Fitting a nanobody to caltractin

A tyrosine sits at the very end of this fungal caltractin, a calcium-binding protein also called centrin. It caps a short tail beside hydrophobic helical surfaces bordered by charged residues, and this was the nanobody's site.

Target sequence: MMTNVKSYKASKNTSSKPRRNELTAEQKQEIREAFDLFDTDGSGTIDLKELKVAMRALGFEPKKDEVKKLIAEIDKNGSGTIDFNEFLELMTAKMEEILKAFRLFDDDNTGKISFKNLKRVAKELGENLTDEEIQEMIDEADKDGDGEINEEEFLRVMKKTSLY

Starting nanobody: EVQLVESGGGLVQPGGSLRLSCAASGRTGGLYAYGWFRQAPGQEREFVALIRLIEDNTDYSDSAKGRFTISRDNAKNTVYLQMNSLKPEDTGVYFCAASKILSTAGPYWGQGTQVTVSS

This is the structural model for those sequences.
Amino acid sequence: MMTNVKSYKASKNTSSKPRRNELTAEQKQEIREAFDLFDTDGSGTIDLKELKVAMRALGFEPKKDEVKKLIAEIDKNGSGTIDFNEFLELMTAKMEEILKAFRLFDDDNTGKISFKNLKRVAKELGENLTDEEIQEMIDEADKDGDGEINEEEFLRVMKKTSLY
Amino acid sequence: EVQLVESGGGLVQPGGSLRLSCAASGRTGGLYAYGWFRQAPGQEREFVALIRLIEDNTDYSDSAKGRFTISRDNAKNTVYLQMNSLKPEDTGVYFCAASKILSTAGPYWGQGTQVTVSS
């Protein structure tokens, strides 16, 4: 029977310094700045036509289908706009999902994903990854060249791997 | 590098069921997210369902919720879409897509399988 990463990590977690992989103040400020870039009239809202570009300002590459789905979820009343609290909630949820994945790989809680972390998780997933393939994953994300993947590097790559 | 092959499509009456399969082959290490999309003639491709390896994270379009179930068999590198209570509006070509973790190379797409719901 194949295990999934959730099952492997389902053992108890009795202590959490961030309760739910919460965003830092710096990350929240980045979201504010992206929103403000498109709130040109200072109304506290932006046009939903700008949603895709606002997400790109945060480093996401949302696909057309994803943007359509998000608009349908946000614009239930047909206003055609999104306010800052809605934008913040949306971007926070997307970033927190990625950060949950980061924590599963960083299972020794060093704040970085190492070659050993990736190899261990790949083995638990039943993946037949070679050492060269694991190194390619690290090389794709590792901008500072320290041989490991920090949270910022992980977020940057994973923001761009959306299916929809 | 990664090849995705869909199967299980066909002709079915309204109210019927189909189970689609998406088999991944080639350099499949690191595949972590799979999705089903569909396209009717003259329409844009639309999202149907998504499964991520982490957290049993699934997501569905509004039209799929309650009728369709995405699931995964890691041992066979295969993702399924169980489609129940099919309607003529579900007719179209169904595509499987997949992404690798920590890679910008994807997404990878299959060739599609035809689903026709008609009396």

Every structure and change in binding below came from computer prediction, with no lab measurement. Each design was built on the best so far, the incumbent, and compared with it. Numbering is sequential along each chain, rather than by an antibody scheme, and all substitutions are in the nanobody.

The first design combined E55→W in CDR2 with K100→N in CDR3. E55 had no steady contact, and K100 only grazed target T161. The prediction suggested much poorer binding. The variant had no reliable pose, so neither substitution could be singled out.

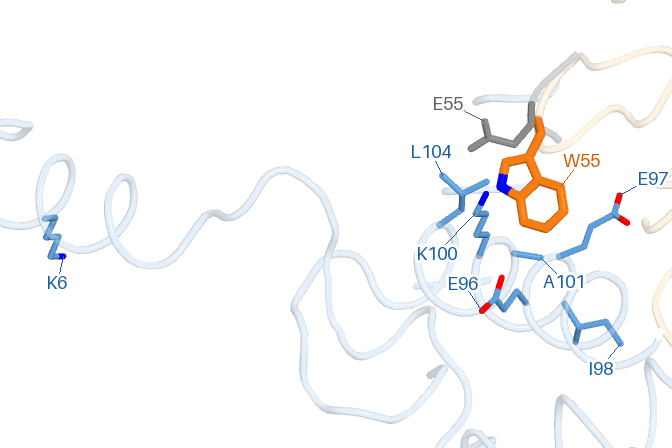
E55→W near target E97, K100, A101 and L104, with the old side chain gray, the new one orange and target residues blue. These views use one predicted model apiece and draw its polar contacts as dashes; the text goes by what most predictions agree on, which may be fewer bonds.

L102→F and S103→M changed CDR3. L102 nestled among target M137, I149, F154, V157 and M158, while S103 brushed target E140, V157 and T161. The complex was predicted to bind less tightly than the incumbent. Its pose was uncertain, though the larger side chains may have crowded the pocket.

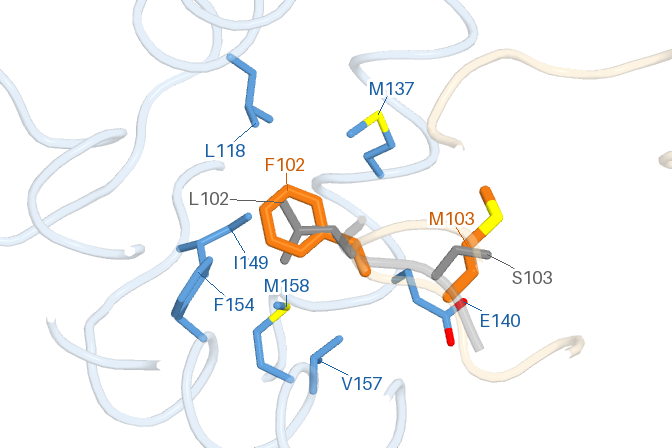
L102→F and S103→M with target M137, E140, F154, V157 and M158.

N57→Q in CDR2 was paired with L102→V. N57 hydrogen-bonded to target E97, and L102 occupied the same hydrophobic pocket. According to the model, the pair decreased binding. Again no dependable pose emerged. Leucine may fit better than a larger or smaller residue, but neither replacement was tested alone.

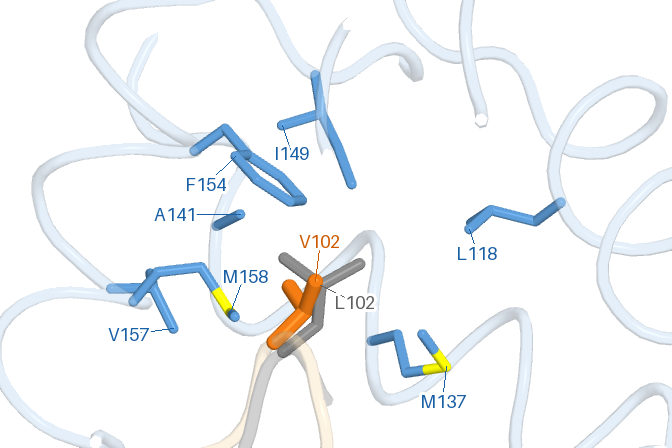
L102→V with target M137, I149, F154, V157 and M158.

L31→I altered a CDR1 residue that only skimmed target E127. Taken on its own, it appeared neutral for predicted binding, and leucine stayed. Isoleucine made equally little contact, which probably explains the indifference, although nanobody Y32 gained a hydrogen bond to the backbone of target T161.

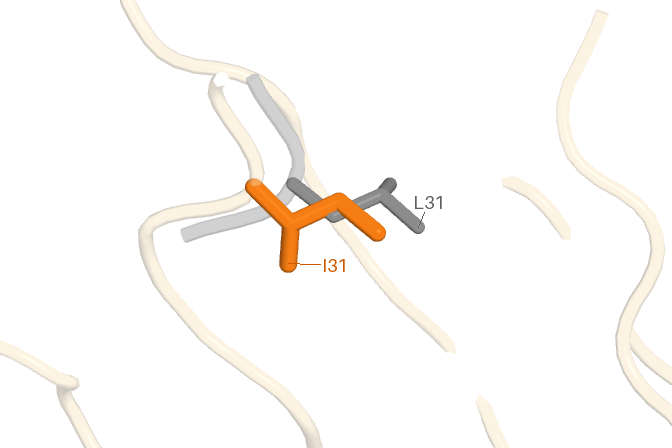
L31→I, with no target residue close enough to draw.

E55→V replaced the CDR2 glutamate that lacked a steady partner. Modelling suggested better binding, and this became the incumbent. Valine rested against target K100, A101 and L104, while nanobody I54 and I101 picked up target F105 and M137, respectively. A compact nonpolar side chain probably suited this greasy helix face better than a carboxylate.

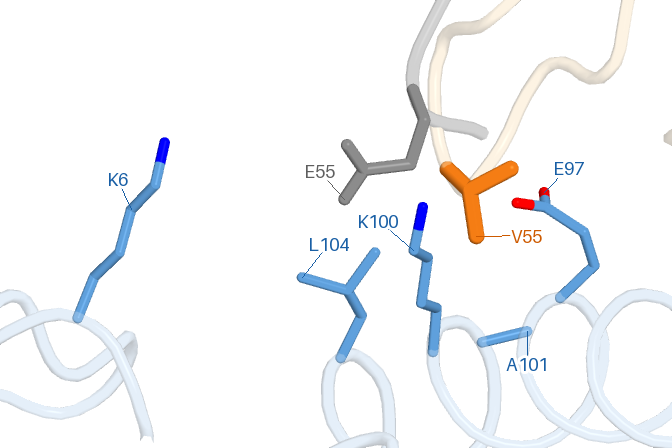
E55→V with target E97, K100, A101 and L104.

D59→N changed a CDR2 aspartate that formed a salt bridge with target K69. The modelled complex bound less tightly than the incumbent. Asparagine made only glancing contact with target K69 and Y164. Since the two side chains are nearly the same shape, the missing charge was the likely cause.

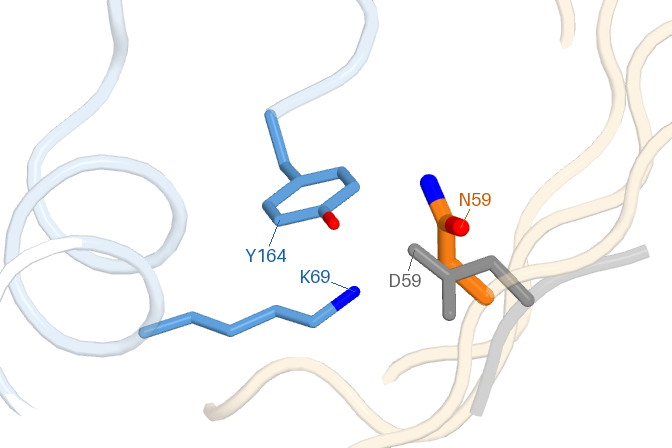
D59→N with target K69 and Y164.

I54→T and V55→D changed neighbours in CDR2. I54 lay against target L104 and F105, and V55 against target K100, A101 and L104. According to the model, binding decreased. Threonine kept only L104, and aspartate scarcely reached K100. Returning an acid to position 55 plausibly undid valine's packing, though the two effects were not separated.

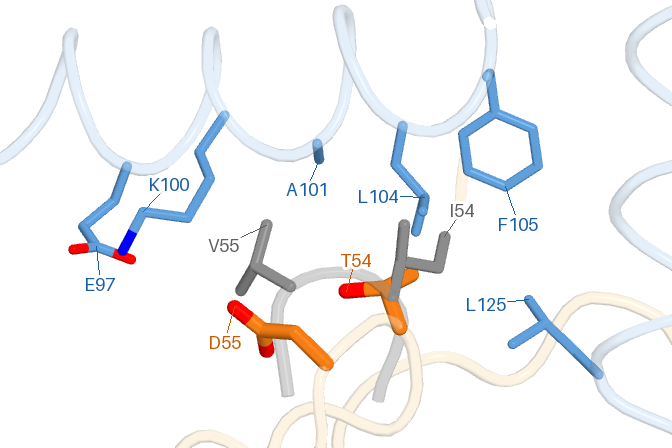
I54→T and V55→D with target K100, A101, L104 and F105.

L31→Y came with R52→E in CDR2. L31 sat at the fringe of target E127, and R52 formed a salt bridge with target E97. Together they appeared to disfavor predicted binding strongly. Tyrosine stayed peripheral, while E52 put a negative charge beside E97. Repulsion was the likeliest explanation, although tyrosine may have contributed.

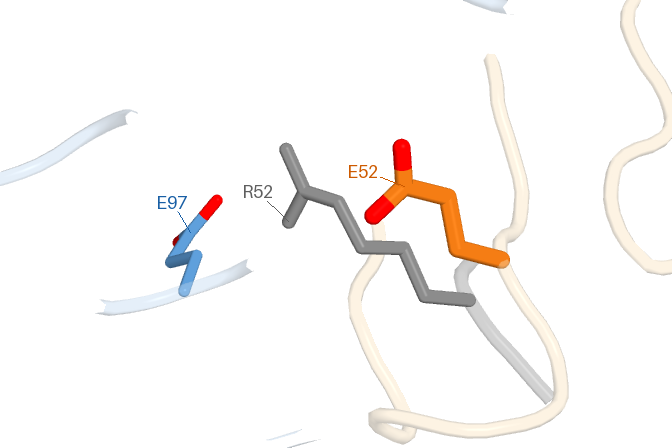
R52→E with target E97.

G30→E, L31→R and G35→I all fell in CDR1. The G30 backbone hydrogen-bonded to target E127, L31 grazed that residue, and G35 grazed target L163. The calculation suggested far poorer binding. Without a trustworthy pose the cause stayed open, but replacing two glycines could have strained the loop or its packing.

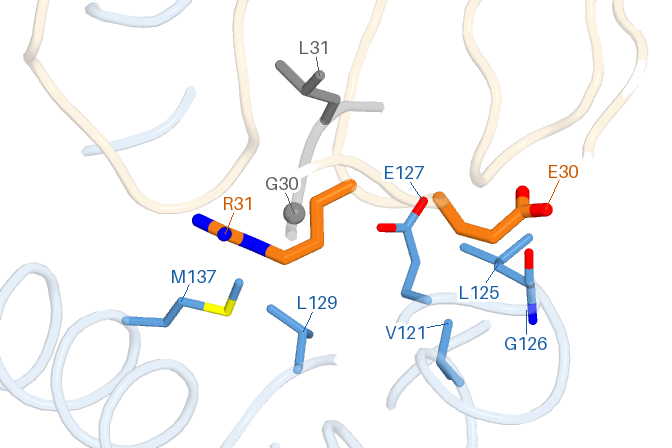
L31→R and G30→E laid onto the incumbent's pose, with target L125, G126, E127 and L129.

T104→S trimmed a CDR3 residue that hydrogen-bonded to target E140. The complex was expected to bind about as tightly as the incumbent, so threonine remained. Serine kept the bond, suggesting that the hydroxyl mattered more than the methyl group.

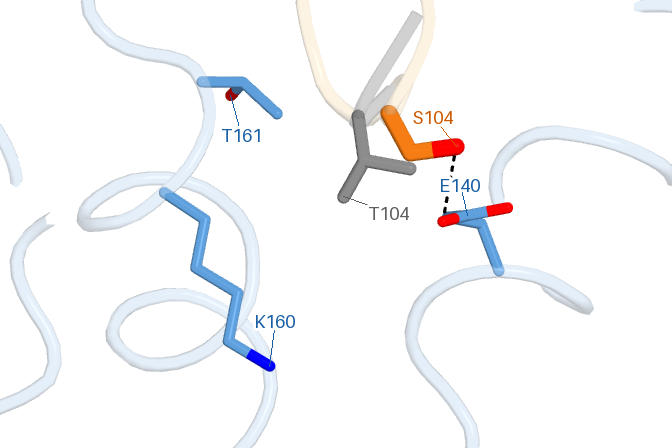
T104→S with target E140, K160 and T161.

Y32→F in CDR1 was combined with I54→T. Y32 leaned on target M158, and I54 on target L104 and F105. According to the model, the pair greatly increased binding, making this the incumbent, with V55 retained. F32 only brushed target Y164, and T54 kept F105. Elsewhere, nanobody R45 gained a backbone hydrogen bond to target K68, and nanobody S99 bonded to the backbone of target S162. The substituted residues' own contacts did not explain the gain, which may have reflected a resettled interface.

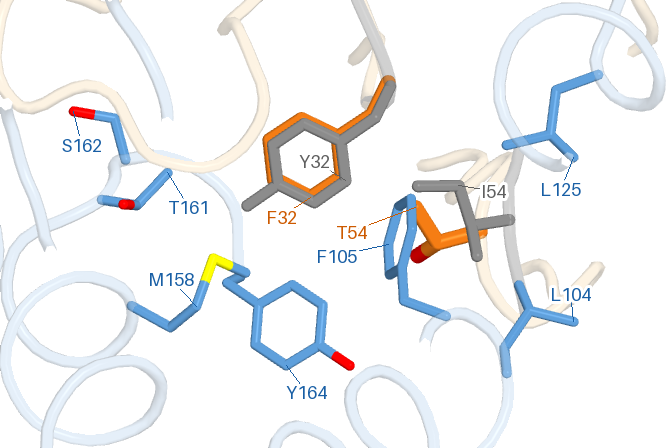
I54→T and Y32→F with target L104, F105, M158 and Y164.

G106→N added a side chain in CDR3, where the glycine backbone hydrogen-bonded to target S162. By itself, it appeared highly unfavorable to modelled binding. Asparagine hardly met target K63 and S162, the hydrogen bond vanished, and neighbouring P107 lost target K63. Glycine probably let the loop lie close against the tail.

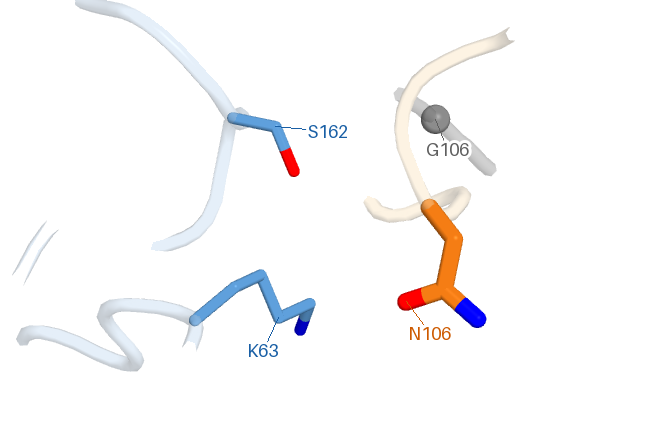
G106→N with target K63 and S162.

R52→K, T54→V and V55→P reworked CDR2. By then R52 lay on target Y164, near the like charge of target K69. T54 touched target F105, and V55 touched target K100 and A101. The prediction suggested better binding, and all three entered the incumbent. K52 formed a salt bridge with target E97 and hydrogen-bonded to the Y164 backbone. V54 covered target A101, L104 and F105, and its backbone also bonded to Y164. P55 rested on target E97, K100 and A101. Charge pairing and fuller packing probably helped, though no single substitution could be credited.

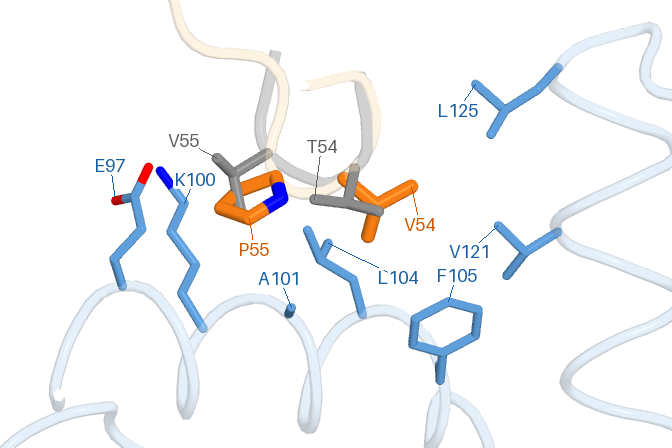
T54→V and V55→P with target E97, K100, A101, L104 and F105.

P107→L replaced a CDR3 proline lying against target K63 and S162. The complex was predicted to bind far less tightly than the incumbent. Leucine kept K63 but traded S162 for target L163, while nanobody F32, S99 and I101 lost contacts with the tail. Proline's rigidity may have held the loop in place.

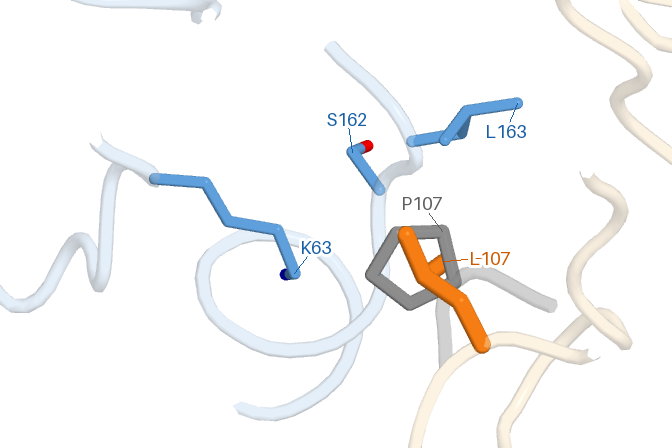
P107→L with target K63, S162 and L163.

L50→Y enlarged a CDR2 residue that sat against target L163. According to the model, binding fell sharply. Tyrosine met target K69 and Y164 instead, and nanobody F32 shifted from target L125, E127 and Y164 to M158 and T161. The bulky ring probably disturbed how the tail was seated.

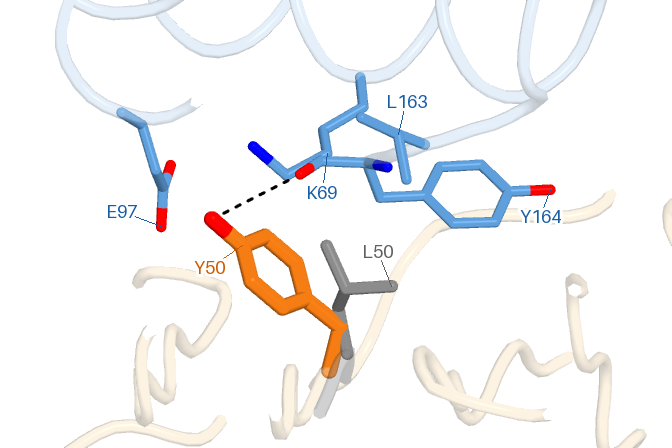
L50→Y with target K69, E97, L163 and Y164.

The best design overall carried Y32→F, R52→K, I54→V and E55→P. It had a confidently modelled interface and was predicted to bind far better than the start.

Final nanobody: EVQLVESGGGLVQPGGSLRLSCAASGRTGGLFAYGWFRQAPGQEREFVALIKLVPDNTDYSDSAKGRFTISRDNAKNTVYLQMNSLKPEDTGVYFCAASKILSTAGPYWGQGTQVTVSS

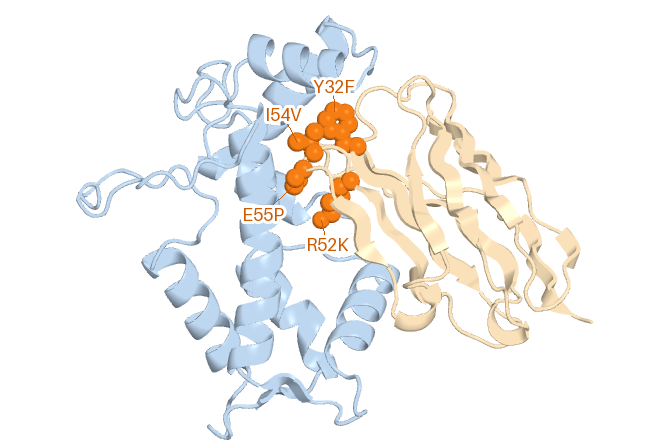
The whole final complex, with the target pale blue, the nanobody pale orange and side chains that differ from the start as orange spheres.

For this target, the predictions favor a binder that cradles the S162–Y164 tail, here using F32, L50, K52, S99, G106 and P107. They favor aliphatic I101 and L102 against the hydrophobic surface around target M137 and M158, and compact nonpolar residues at 54 and 55 against the helix bearing target A101 and L104. Around these, they favor a positive charge at 52 for target E97, an acid at 59 for target K69, and threonine or serine at 104 for target E140. They argue against bulk at 50 and against replacing G106 or P107. Acids at 52 or 55 and resizing L102 also look risky, although that evidence came largely from combined substitutions.